Q: How does a small helical binder cover a largely greasy surface while accommodating the polar and charged groups scattered across it? That is the problem at this site on Dnd system-associated protein 4, from Gammaproteobacteria.

The target: MRRSRLMAEMFDWRELSVYRDVRFESLEERFCSTKGAESDTRIFKTVKELMVLAALVGYQLGEYEPLKSKTHATPIKLGTYAKTGHDAYIYLIALAKEPSLDMLKDENLRDAIGIFEGYCNSGLKHIDSWIMNNIGEPLVTNILFNQTLKYLIENE

The starting 66-residue minibinder: MLSSQEFVKFIKALLSQALLKMIKKIAKNGDDDEEVVDRLKYALKQLEKFVRKFHRKIEKEIKKEK

A model of the two together, with the target as the first chain:
């Protein structure tokens, strides 16, 4: 309670925007319920859930691609992530990349989001590439599973 | 076999577990700032809860499908 009041007086981190590249809009439409995905490809309810998986993929691959500002899709607020606990992935991925607890301070959350966005951008690119290279595959989840399992096995 | 949505949750849980392992190494050098400690505890709780929820299901399916 008092923590929330203090944050409102200084800085409202819930209003920070989490961006993604607009080039992945067709991927969003295919997989996300809120973007009109059909029942046979509807894996995620929301775009933020796709973004969390993408960021985890990018992080696991060790691939980071900074997001360029002129190609942004409409952002999702950090507060929207927080309502479902998905903001935790933003904090922990950023901390894993930049191992300083200072990354978790309110004034540094823009930078934490930036790290998440870079891993998400790379992850979305890989997921999109996997789809394009497997156009004939009717079960998109097999594509995601095989690629992720391959990386987990190779890194164990 | 897992449904498509459970499959994605399985993948997410495996990736989350790897992330948690890394974070636990880092957390030992914590800042005493109340906001930082609270945010770290919150974040760890969220990921551990998700991983724990699917842990038995994932372990069973890996053992069976490997």
């Amino acid at each position: 309670m008092r923590r929330s009041r203090l944050m409102a007086e200084m800085f409202d981190w819930r209003e920070l925007s989490v961006y993604r590249d607009v080039r992945f809009e067709s991927l969003e439409e295919r997989f996300c319920s809120t973007k009109g995905a059909e029942s046979d490809t509807r894996i995620f309810k929301t775009v933020k859930e796709l973004m969390v998986l993408a960021a985890l993929v990018g992080y696991q691959l060790g691939e980071y691609e900074p997001l360029k500002s002129k190609t942004h899709a409409t952002p999702i607020k950090l507060g929207t992530y927080a309502k479902t606990g998905h903001d935790a992935y933003i904090y922990l991925i950023a901390l894993a990349k930049e191992p300083s607890l200072d990354m978790l301070k309110d004034e540094n959350l823009r930078d934490a989001i930036g790290i998440f966005e870079g891993y998400c951008n790379s992850g979305l690119k890989h997921i999109d590439s996997w789809i394009m290279n497997n156009i004939g595959e009717p079960l998109v989840t097999n594509i995601l599973f095989n690629q992720t399992l391959k990386y987990l096995i190779e890194n164990e | 076999m897992l449904s498509s949505q459970e499959f994605v949750k399985f993948i997410k849980a495996l990736l989350s577990q790897a992330l948690l392992k890394m974070i636990k190494k880092i957390a030992k050098n914590g800042d005493d700032d109340e906001e930082v400690v609270d945010r770290l505890k919150y974040a760890l709780k969220q990921l551990e809860k998700f991983v724990r929820k699917f842990h038995r299901k994932i372990e069973k399916e890996i053992k069976k499908e490997k």

A: Each design is compared with the baseline, the best so far. All structures and outcomes are computed, and no experiment supports these judgments of binding.

Q: What do the binder swaps E35K and V36L do? Glu35 sits near the target's like-charged Asp106, and Val36 rests on target Leu101, Leu104 and Lys105.

A: The predicted effect is negative. Lys35 forms a salt bridge with Asp106 and Leu36 keeps the same partners, but the binder sits differently, perhaps to accommodate the larger leucine.

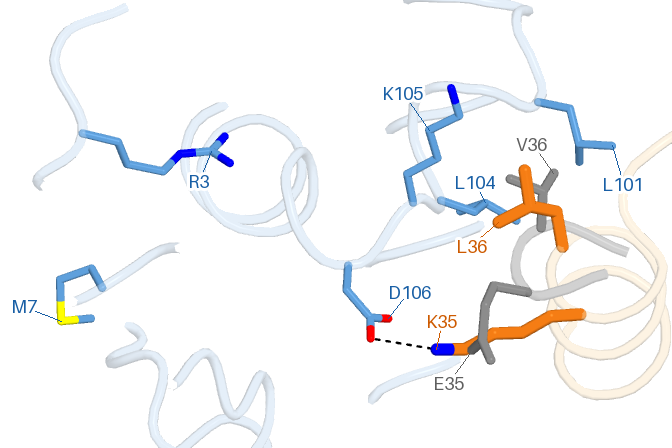
V36L and E35K near target Leu101, Leu104 and Asp106, with old side chains gray, new ones orange and target residues blue. These views use one predicted model apiece and draw its polar contacts as dashes; the text counts only contacts that most of the models share.

Q: And F7E with I26F? Phe7 lies against target Thr141 and Phe145, Ile26 against target Leu95 and Pro99.

A: Strongly negative, by prediction. No reliable placement emerges, so charge beside a greasy patch and crowding by the new ring are only possible causes.

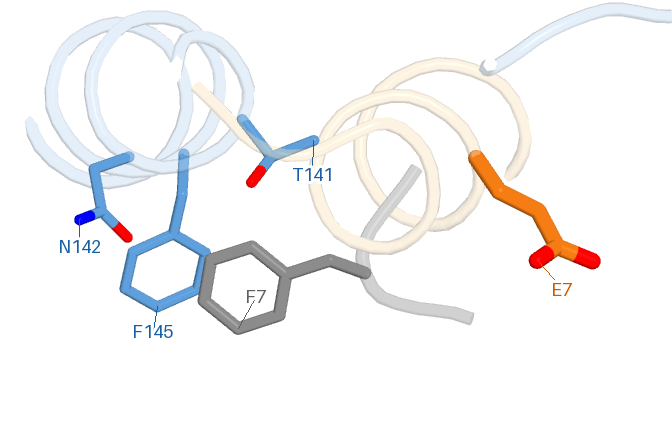
F7E overlaid on the earlier pose, near target Thr141 and Phe145.

Q: What about Q5L and D38F? Gln5 hydrogen-bonds to the target's Arg42 backbone and touches its Ile43, while Asp38 has no steady partner.

A: The predicted effect is very negative, and the binder's position becomes uncertain. Leucine's side chain cannot make that hydrogen bond, which may contribute.

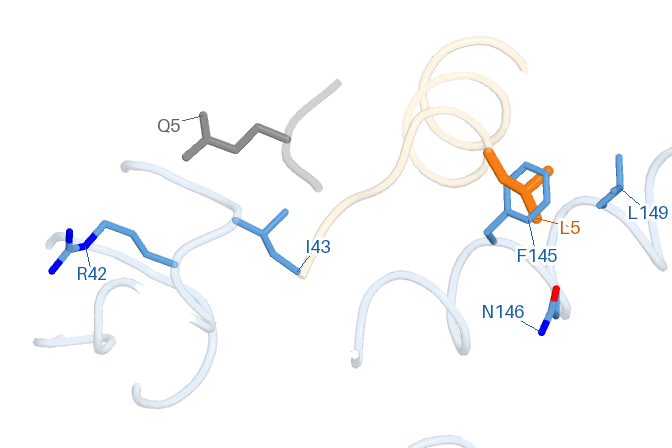
Q5L overlaid on the earlier pose, near target Arg42 and Ile43.

Q: How about I11T, L15T and E35R? Ile11 touches target Thr148, Leu15 nestles among target Leu56, Val57, Gln60 and Thr148, and Glu35 faces Asp106.

A: A large negative effect is predicted. Arg35 pairs with Asp106, but Thr11 only grazes target Leu152, Thr15 has no steady contact and the binder shifts. The threonines are probably too short and polar.

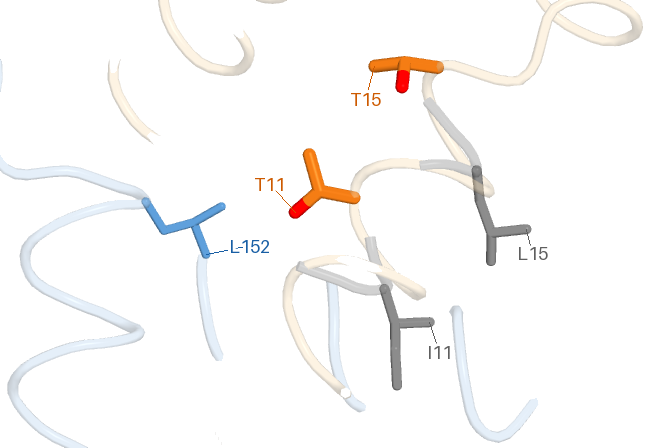
L15T and I11T near target Leu152, with the old binder overlaid on the new pose.

Q: What of Q46I and L47V? Gln46 contacts target Gly85 and Ala88, and Leu47 contacts target Ala88, Tyr89 and Leu92.

A: The predicted effect is positive, and both swaps enter the baseline. Ile46 keeps the same partners, Val47 gives up Ala88, and binder Leu44 now reaches Leu92. The pair may let the second helix settle more snugly.

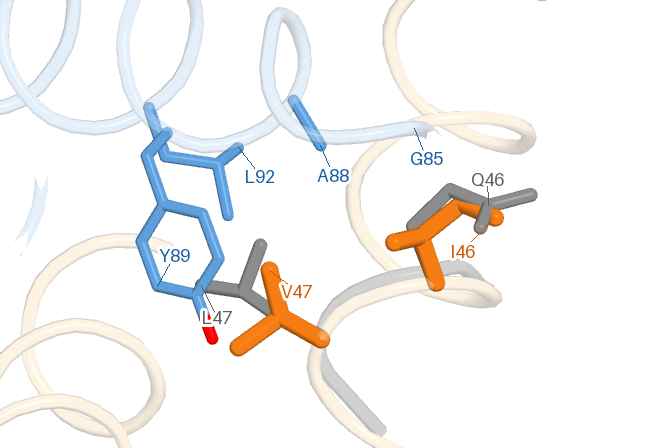
L47V and Q46I with target Gly85, Ala88, Tyr89 and Leu92.

Q: And L15M with Y42L? Leu15's pocket now includes target Leu152, while Tyr42 hydrogen-bonds to target Asp87 and leans on its Tyr91.

A: The prediction is sharply negative, with no trustworthy pose. Losing the tyrosine hydroxyl could matter, as could methionine's flexibility.

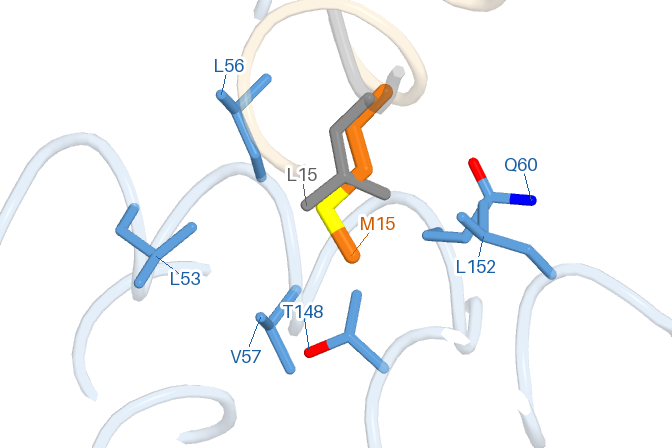
L15M among target Leu56, Val57, Gln60 and Thr148.

Q: What happens with S16N and A43I? Ser16 hydrogen-bonds to target Tyr89, and Ala43 fits against target Ala88, Tyr91 and Leu92.

A: Their predicted effect is strongly negative. The binder cannot be placed with confidence, possibly because isoleucine overfills the alanine's space, though Asn16 may share the blame.

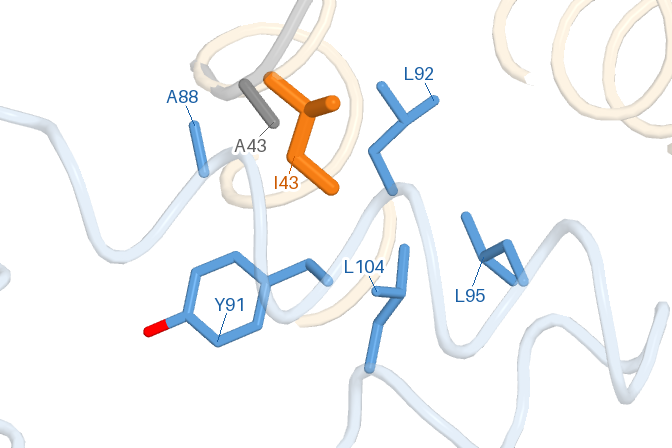
A43I beside target Ala88, Tyr91 and Leu92.

Q: How do V8I, L14M and L44I fare? On the target, Val8 touches Ile43 and Phe44, Leu14 grazes Leu149, and Leu44 meets Leu92.

A: The predicted effect is about neutral, so the baseline stands. Ile8 adds target Leu53, but Met14 lacks a steady partner and Ile44 only brushes Leu92. Gains and losses may cancel.

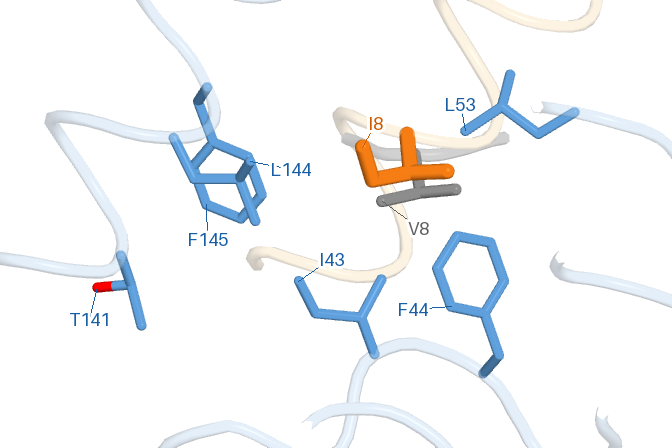
V8I near target Ile43, Phe44 and Leu53.

Q: Suppose L14M comes with Q5F? In this baseline Gln5 rests on target Ile43, and Leu14 just reaches Leu149.

A: Little change is predicted, and neither is kept. Phe5 adds target Phe44 and Met14 meets target Leu152, but the contacts don't explain why this brings no gain.

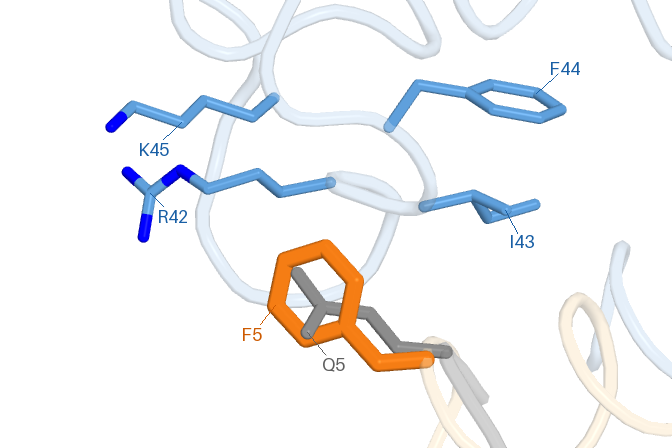
Q5F beside target Ile43 and Phe44.

Q: What about L15F and A43V? Leu15 fills the pocket around target Leu56, and Ala43 faces target Ala88, Tyr91 and Leu92.

A: The effect is predicted to be very negative. No dependable pose results. Both swaps add bulk in close quarters, so crowding seems plausible.

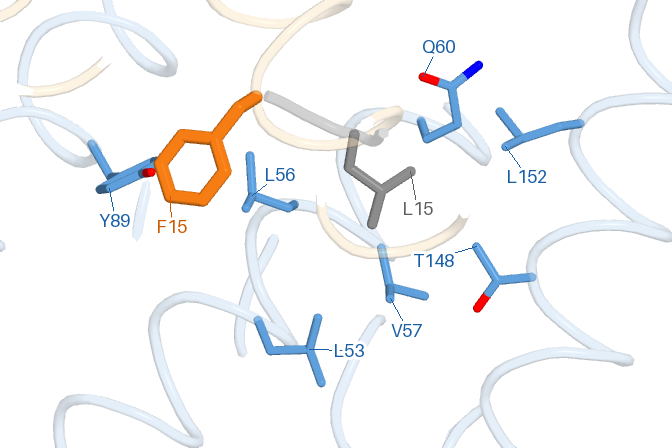
L15F overlaid on the earlier pose, among target Leu56, Val57 and Thr148.

Q: And S4N, L14M and M22R? Ser4 touches target Thr141, Leu14 grazes target Leu149, and Met22 skims target Tyr59 and Ala96.

A: This design has a positive predicted effect and becomes the baseline. Asn4 hydrogen-bonds to Thr141, Met14 lies against target Leu152, and Arg22 hydrogen-bonds to Ala96's backbone. The new bonds may help, but no swap is tested alone.

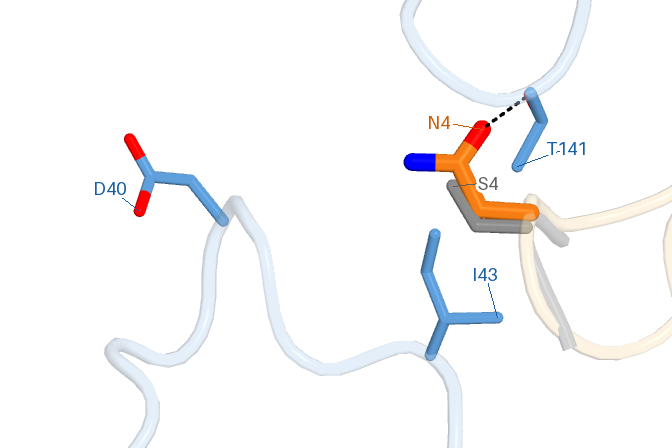
S4N near target Asp40, Ile43 and Thr141.

Q: What follows from L15Q, L20F and R22M? Leu15 occupies its pocket, Leu20 brushes target Leu92, and Arg22 holds that backbone bond.

A: The predicted effect is heavily negative. Gln15 hydrogen-bonds to target Gln60 but loses Val57 and Leu152, Phe20 finds no steady partner, and Met22 trades the bond for packing. Putting an amide in a mostly greasy pocket is probably costly.

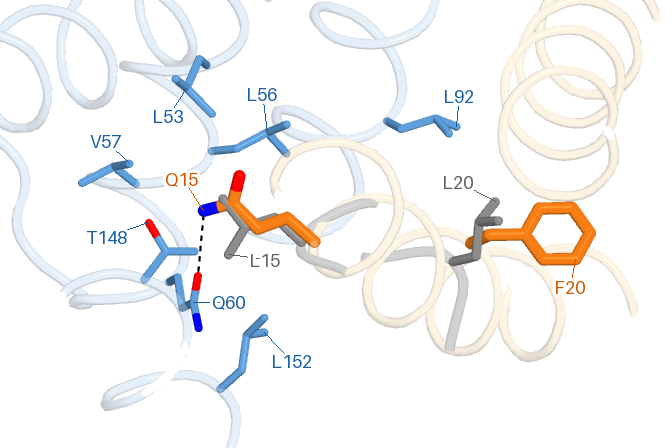
L15Q and L20F with target Leu56, Gln60 and Leu92.

Q: How about F7A and A18D? Phe7 now only skims target Thr141, as Ala18 does target Gln60.

A: Roughly neutral in the prediction, leaving the baseline unchanged. Ala7 rests on Thr141, and Asp18 still hardly reaches Gln60. Both positions appear peripheral here.

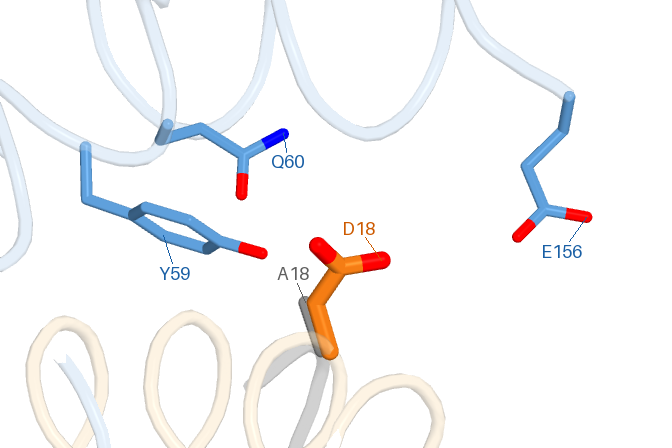
A18D near target Tyr59, Gln60 and Glu156.

Q: And L19S with R22K? Leu19 contacts target Tyr59, Leu92 and Ile93, while Arg22 bonds to target Ala96.

A: A strongly negative effect is computed. Ser19 hydrogen-bonds to target Gln60 but gives up leucine's packing, and Lys22 loses the backbone bond. The new polar contact seems a poor exchange.

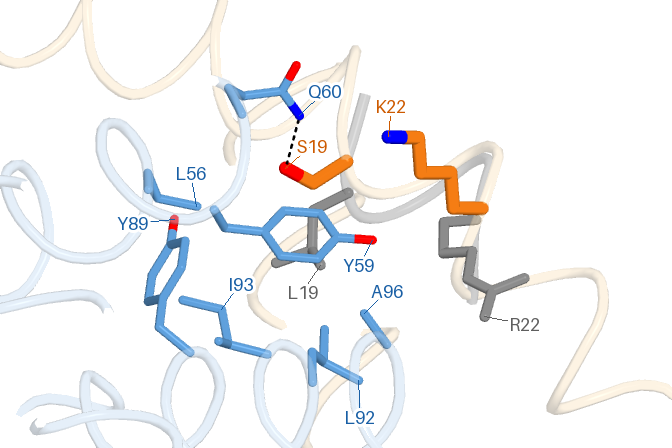
L19S and R22K with target Tyr59, Gln60, Leu92 and Ala96.

Q: What do F10I, L44E and V47W do? On the target, Phe10 meets Phe145, Leu44 meets Leu92, and Val47 meets Tyr89 and Leu92.

A: Together they have a large negative predicted effect. Trp47 adds target Leu56, but the binder shifts, Ile10 moves to target Gln60, and Glu44 has no steady contact. Binder Lys12 and Ser16 both lose Tyr89, perhaps displaced by the bulky tryptophan.

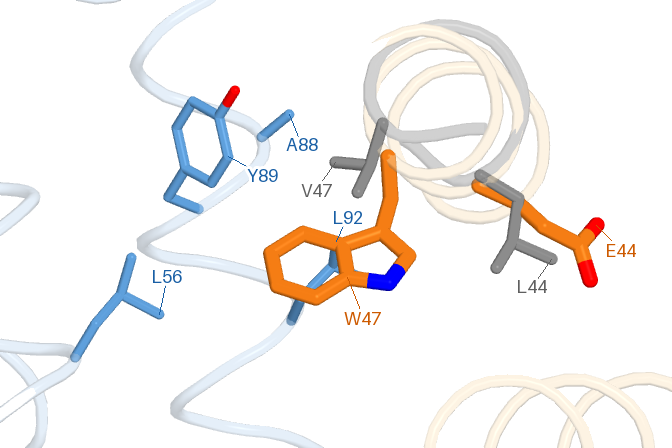
V47W and L44E near target Leu56, Tyr89 and Leu92.

Q: What about M14A, K21R and Y42F? Met14 touches target Leu152, Lys21 forms a salt bridge with target Glu156, and Tyr42 hydrogen-bonds to target Asp87.

A: The prediction is steeply negative. Ala14 scarcely reaches Leu152, and neither Arg21 nor Phe42 keeps a steady contact. Even conservative swaps can remove polar links, which may account for part of the drop.

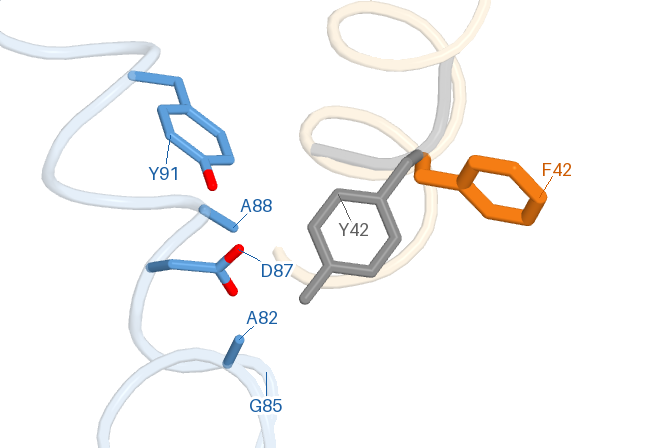
Y42F beside target Asp87 and Tyr91.

Q: Which design is best overall?

A: The one carrying S4N, L14M, M22R, Q46I and L47V. Its interface is confidently modelled and predicted to be far better than the starting one.

Its sequence: MLSNQEFVKFIKAMLSQALLKRIKKIAKNGDDDEEVVDRLKYALKIVEKFVRKFHRKIEKEIKKEK

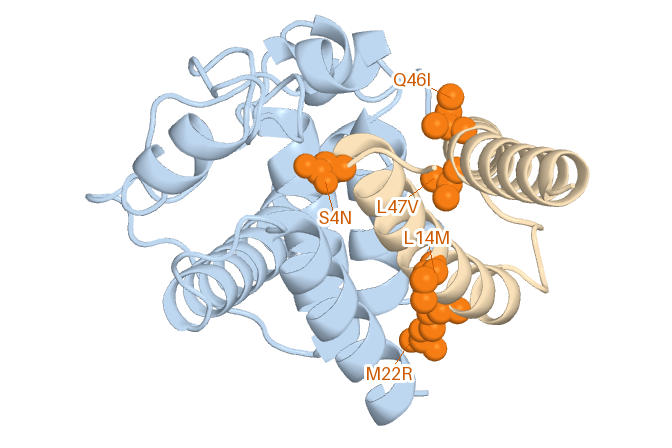
The final complex, with the target pale blue, the binder pale orange and side chains that differ from the start as orange spheres.

Q: So what does this target want from a binder?

A: The predictions favor two helices with closely fitted nonpolar side chains, though grouped swaps make each position's role an inference. On the first helix, binder Leu15 fills the pocket around target Leu56, flanked by binder Ile11 and Leu19. On the second, they favor a small Ala43 and branched Ile46 and Val47 along the target's stretch from Gly85 to Leu92.

Around that core, they favor binder side chains able to make polar links to the target: Asn4 to Thr141, Ser16 to Tyr89, Lys21 to Glu156, Arg22 to Ala96 and Tyr42 to Asp87. Binder Arg39 pairs with Asp106 but is never varied. They disfavor designs that put polar residues at binder positions 15 or 19, add bulk at 15, 43 or 47, or gain a salt bridge or hydrogen bond at the expense of core packing.